Interviewer: What is the target, and where is its binding site?

Designer: It is a heavy-metal-associated domain-containing protein from Deinococci, possibly just one domain of it. The site combines a helical face, carrying both hydrophobic and charged side chains, with neighbouring strands and loops. Nothing here is measured: all structures and effects on binding are a model's predictions.

Interviewer: The target sequence is: MADATARVLMGVRGMDTPEARERVMATLRFVPGVMEVTPGDAGRVAVEYDAGEITAMDLIRALRKIGFLAGME

The starting minibinder is: SRAARISRGAEQVLEAFDRSHAYDTRQIARVRRQNAPGDPAGERQIRRYKREFARLLRMFQRRYSQLYRLALQ

Predicted structure:
């Protein structure tokens, strides 16, 4: 069976303190199907996830629930 | 205000995506109930819905990212 692993670079508006970055990254790590969350340059995070289980919209929704507006590269 | 308009737009995009995704999910489940596993006609229908879902996912991701970019301005 083919691997459904996907990777996305997300821009996150308002992630401009270490505390905000940690909250964003911790939230994404808790989303079922997320495999890895890595810091990017300013305002960005990279997420590796199981595309057979979740979609990028699930990542966007998770961040919206904690008050962050995110977009894909 | 501009911020409120962006916030409403974000919620509207997520809600519209959820409705469209739920519809496609229900149709795939229906096809599976109405066809023997592996039946070629049923499998063709499921592939059509999966292609439609992939198009919807890309459309909603683009629209949501447009809101993100607008919020940066």
């Amino acid at each position: 069976m083919a691997d459904a692993t996907a990777r996305v670079l997300m821009g996150v508006r308002g992630m401009d303190t270490p505390e905000a970055r940690e909250r964003v990254m911790a939230t994404l790590r808790f989303v079922p199907g997320v495999m890895e969350v890595t810091p990017g340059d300013a305002g960005r995070v990279a997420v590796e996830y199981d595309a057979g289980e979740i979609t990028a919209m699930d990542l966007i929704r998770a961040l919206r629930k904690i008050g962050f507006l995110a977009g894909m590269e | 205000s501009r911020a409120a308009r962006i916030s409403r737009g974000a919620e509207q995009v997520l809600e519209a995506f959820d409705r469209s995704h739920a519809y496609d999910t229900r149709q795939i489940a229906r096809v599976r109930r109405q066809n023997a596993p592996g039946d070629p006609a049923g499998e063709r229908q499921i592939r059509r819905y999966k292609r439609e879902f992939a198009r919807l996912l890309r459309m909603f991701q683009r629209r949501y990212s447009q809101l993100y970019r607008l919020a940066l301005q």

Each step builds on the best design so far. How would you characterise the impact of the binder replacement F17I on the bound state?

Designer: The bound state is predicted to be destabilised. An aromatic ring in the binder's first helix becomes a smaller, branched hydrophobic group. Neither the start nor this variant is placed reliably on the target, so contacts cannot explain the loss. The start stays.

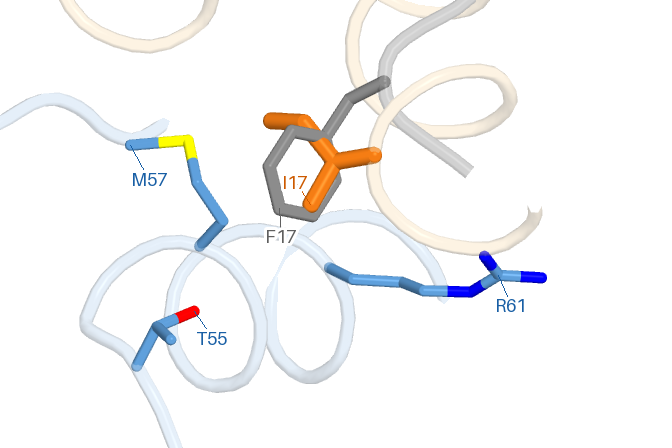
F17I is shown with the old side chain in gray, the new one in orange, and target residues T55, M57 and R61 in blue. In every panel, a dashed line is a polar contact in that particular model; the discussion ignores those that don't recur across predictions.

Interviewer: Is the interaction with the target likely to be reinforced by L14W/L57E?

Designer: No, it is predicted to be undermined. One leucine becomes a bulky ring in the first helix, and another becomes an acid in the second. The binding arrangement stays uncertain, and neither replacement can be blamed alone. Both are dropped.

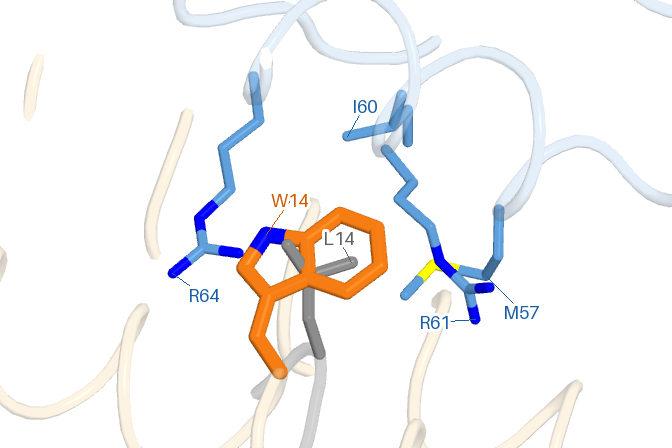
L14W is shown with target residues M57, I60, R61 and R64.

Interviewer: Is F53H/L72D an upgrade?

Designer: No, a predicted downgrade from the start. Both replacements make the second helix more polar. Losing hydrophobic surface may matter, but there is no dependable complex to check that against.

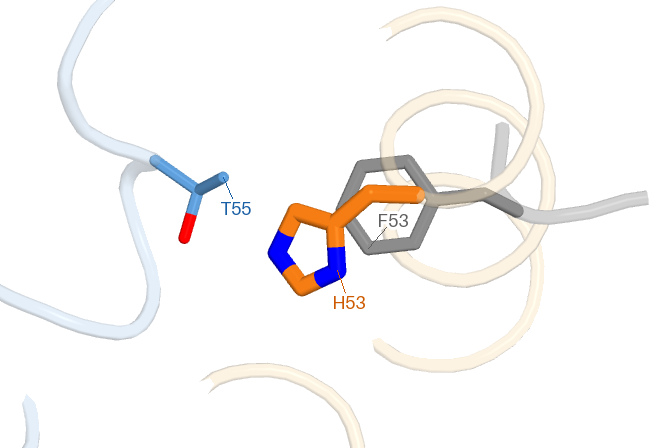
F53H is shown with target residue T55.

Interviewer: What does S7N/A10T do to the bound state?

Designer: Its computed stability is about the same. In the first helix, N7 hydrogen-bonds to the target's R64, including through the backbone, and T10 bonds to that arginine too. Both side chains offer oxygen atoms that suit arginine, yet the pair brings no clear gain, so the start is kept.

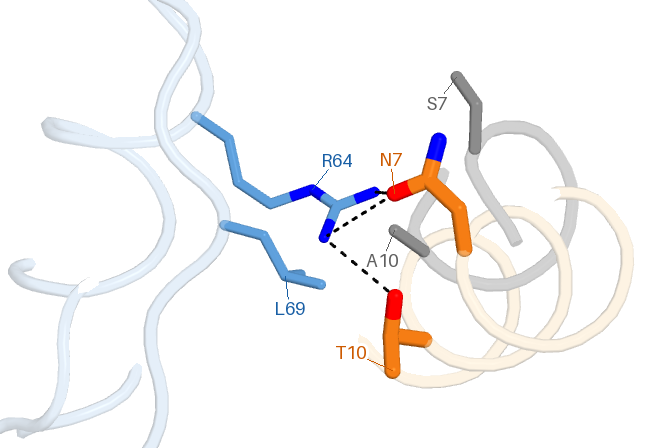
S7N/A10T is shown with target residues R64 and L69.

Interviewer: Is F53H/L67A likely to reinforce the interaction?

Designer: No, the prediction is that it undermines it. The second helix again loses its F53 ring for a polar one, now alongside a shortened leucine, and no clear placement emerges. F53H is common to two rejected pairs, which makes it suspect without isolating it.

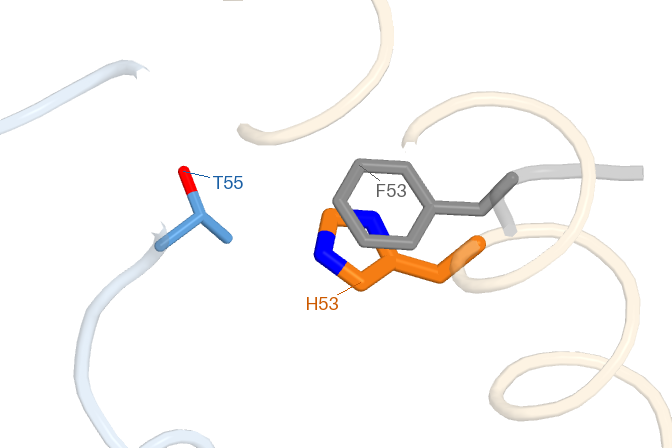
F53H is shown beside the target's T55.

Interviewer: Does A10W count as an upgrade?

Designer: No, it is modelled as a downgrade and is dropped. Tryptophan may be too large for this first-helix position, where the smaller threonine is tolerated alongside S7N, but no reliable contacts support that inference.

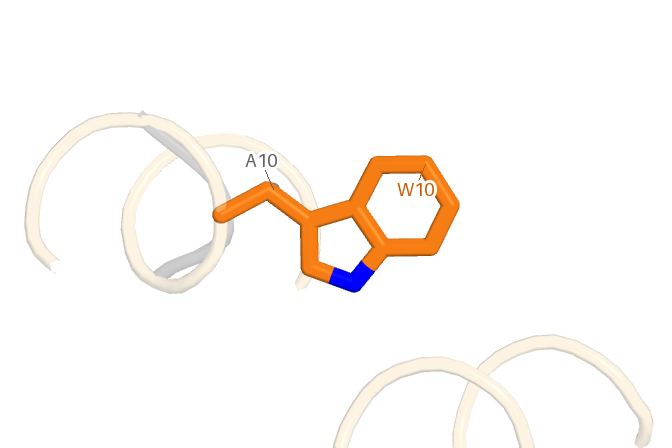
A10W is shown with the old binder laid onto the new pose.

Interviewer: How does the bound state respond to L57H/Q61I?

Designer: It is destabilised in the prediction, so the start remains. These replacements move hydrophobic character about one turn along the second helix. With the docking unresolved, the cause is unclear.

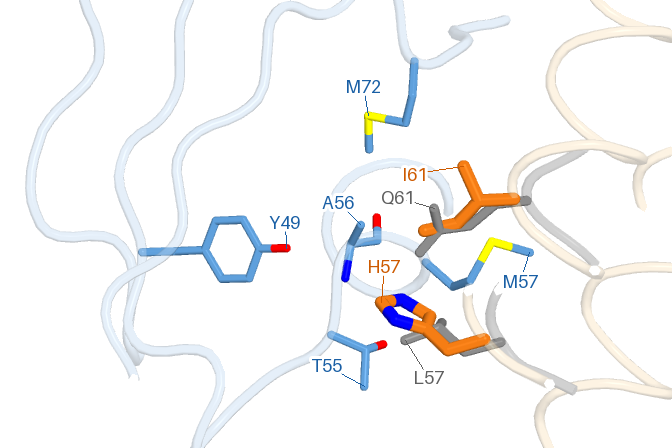
L57H/Q61I is shown with target residues Y49, T55, A56, M57 and M72.

Interviewer: Would L57K alone reinforce the interaction?

Designer: No, it is expected to undermine it, and is set aside. Here the loss belongs to a single change, from leucine to a positively charged lysine. Variants with glutamate or histidine here also fare worse, which suggests a preference for a hydrophobic side chain, though none gives trustworthy contacts.

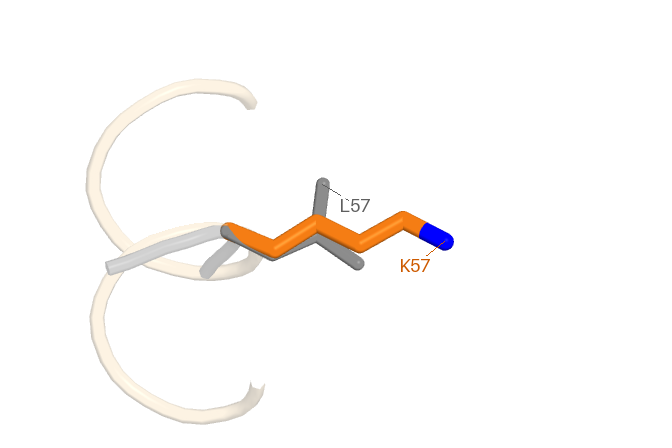
L57K is shown with the old binder superimposed on the new pose.

Interviewer: Is Q61E/Y68F an upgrade?

Designer: No, a computed downgrade from the start. The second helix gains a negative charge and loses a tyrosine hydroxyl. The binder's position is still uncertain, leaving the result unexplained.

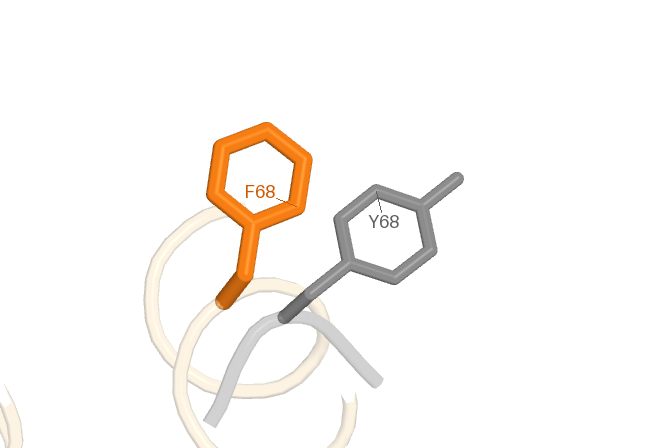
Y68F is shown with the old binder overlaid on the new pose.

Interviewer: How would you characterise the bound state with F60M/Y68S?

Designer: Destabilised, by prediction. Two aromatic residues in the second helix give way to a flexible methionine and a small serine. That could cost packing surface, but no settled complex shows it. The start is still the best design so far.

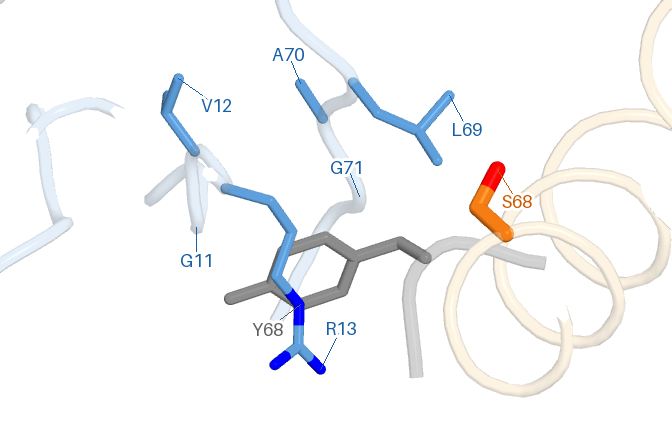
Y68S is shown with target residues G11, V12, R13, L69, A70 and G71.

Interviewer: Is the interaction likely to be reinforced by E11D/F17H?

Designer: Yes, it is predicted to be greatly reinforced. Where the start has no defined placement, the first helix now makes specific contacts. D11 forms a salt bridge with the target's R64, while H17 hydrogen-bonds to the target's T55 and R61 and rests against its M57.

Aspartate holds glutamate's charge on a shorter arm, and histidine keeps a flat ring while adding hydrogen-bonding atoms that phenylalanine and isoleucine lack. Either or both could explain the gain. The pair is carried forward.

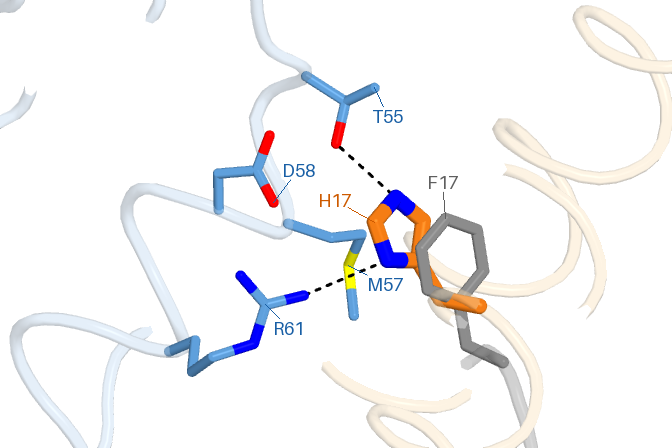
F17H is shown with target residues T55, M57, D58 and R61.

Interviewer: Is adding D24Y/Y64H an upgrade?

Designer: Yes, a large predicted upgrade, and both are kept. Position 24, in the first helix, makes no lasting target contact before or after. In the second helix, Y64 lies against the target's M57, I60, L69 and A70, whereas the smaller H64 touches only M57 and I60.

Elsewhere, binder L14 gains packing against target M57 and I60, and binder Y68 gains a hydrogen bond to the backbone of target G11 while leaving target V12. Binder S7 loses its hydrogen bond to target R64, and binder F60 leaves target M57. The smaller ring may let the helices seat better, but a contribution from D24Y cannot be excluded.

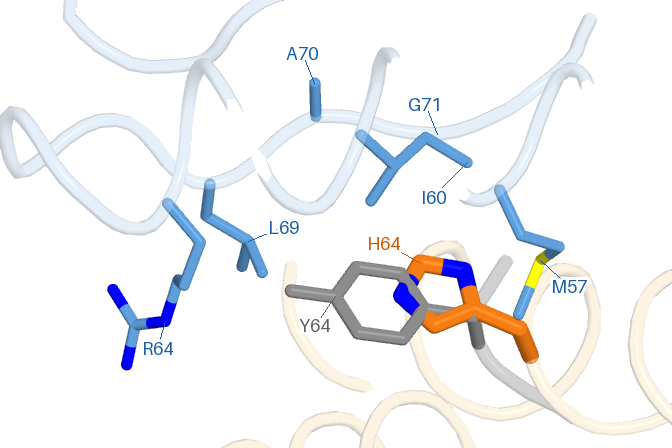
Y64H is shown with target residues M57, I60, R64, L69, A70 and G71.

Interviewer: What is the impact of D18A on the bound state?

Designer: It is predicted to be stabilised. In the first helix, D18 forms a salt bridge with the target's R61 but also sits near the target's negatively charged D58. A18 simply packs against R61, and binder E15 picks up a salt bridge to that arginine. Binder H17 and H21 also gain packing against target T55 and I54, respectively. Plausibly, a repulsion is relieved while the arginine keeps a partner. This becomes the best design so far.

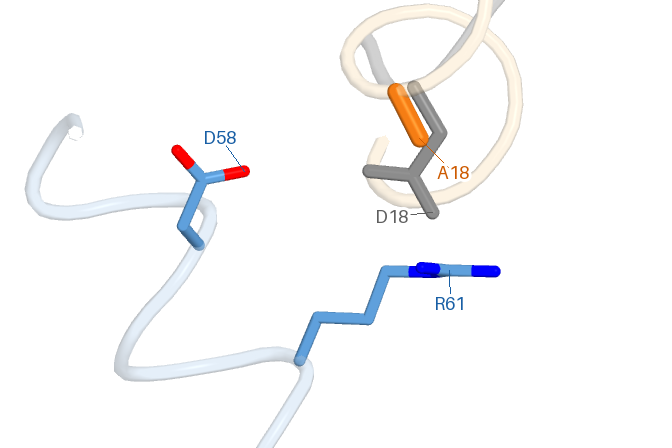
D18A is shown with target residues D58 and R61.

Interviewer: Is Y68L likely to reinforce the interaction?

Designer: No, the model leaves it about as is. Near the end of the second helix, Y68 hydrogen-bonds to the target's G11 backbone and R13, and lies across its L69, A70 and G71. Leucine retains only the L69 contact. Meanwhile, binder L57 and F60 meet target M57 as binder L14 leaves it, which may offset the loss. Tyrosine stays.

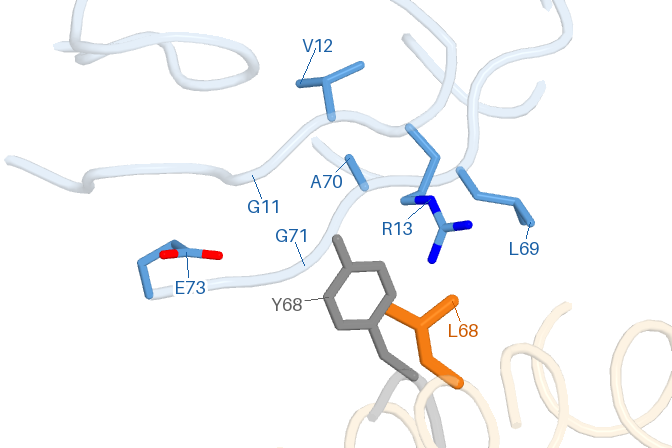
Y68L is shown with target residues G11, V12, R13, L69, A70, G71 and E73.

Interviewer: And is Y68W an upgrade?

Designer: No, more of a predicted sidegrade. Tryptophan gives up tyrosine's hydrogen bonds, forms one to the target's E73, and covers its G11, R13, L69, A70 and G71. Binder D11 also loses its packing against target R64. The exchange appears roughly even, so Y68 is retained.

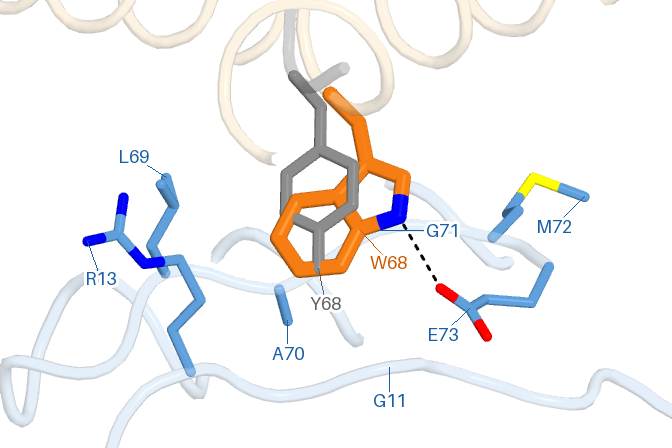
Y68W is shown with target residues G11, R13, L69, A70, G71, M72 and E73.

Interviewer: How does E15D/H17N affect the bound state?

Designer: Its predicted stability is essentially unaltered. In the first helix, D15 preserves the salt bridge to target R61. N17 keeps the hydrogen bond to target T55 and the contact with target M57, but no longer packs against T55.

Binder H21 gains packing on T55 and loses its hydrogen bond to target D58. Binder S7 regains its bond to target R64, while binder Y68 loses its bond to target R13. The new side chains seem to do much the same jobs as the old, and this step is not carried forward.

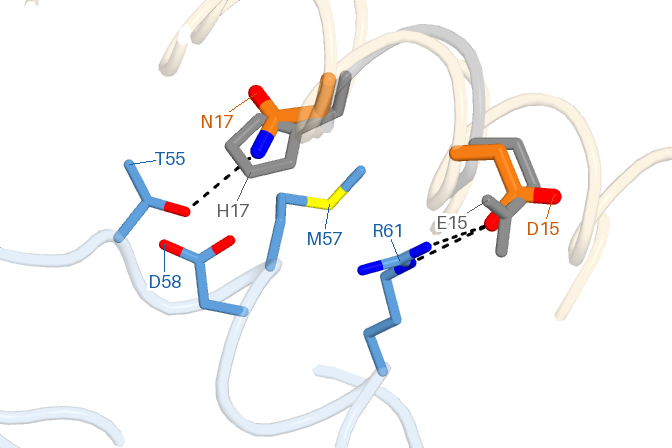
E15D/H17N is shown with target residues T55, M57, D58 and R61.

Interviewer: Which design is best overall?

Designer: The one carrying E11D/F17H/D18A/D24Y/Y64H. It is predicted to bind far better than the start, with a confidently modelled interface.

Its sequence is: SRAARISRGADQVLEAHARSHAYYTRQIARVRRQNAPGDPAGERQIRRYKREFARLLRMFQRRHSQLYRLALQ

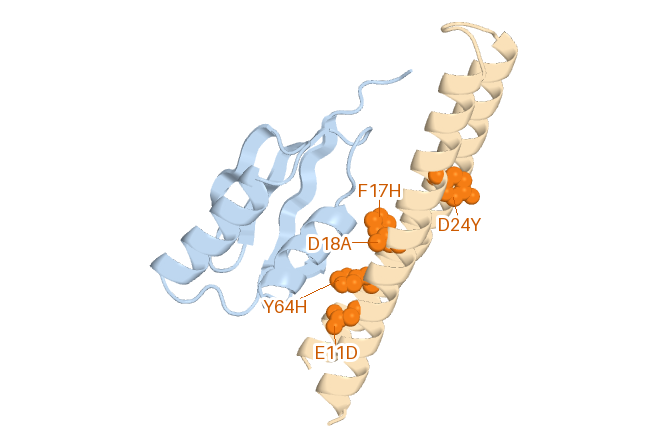
The whole final complex is shown with the target in pale blue, the binder in pale orange, and side chains that differ from the start as orange spheres.

Interviewer: What does this target want from a binder?

Designer: The predictions favor a hydrophobic centre bordered by matched polar groups. Binder L14 and H64 cover the target's M57 and I60, Q61 meets its M57 and M72, and F53 and L57 rest against its T55. Acids at binder positions 11 and 15 pair with the target's R64 and R61, respectively.

Binder position 17 appears to suit a side chain that can both pack and hydrogen-bond, such as histidine or asparagine, and position 18 a small, neutral one. Position 68 reaches the target's strands and nearby loops, and accepts tyrosine, leucine or tryptophan about equally.

The predictions argue against an acid at binder position 18, beside the target's D58. In the starting design they also disfavor isoleucine at 17, tryptophan at 10 and lysine at 57. Making position 53 polar looks risky too, though that rests only on paired replacements.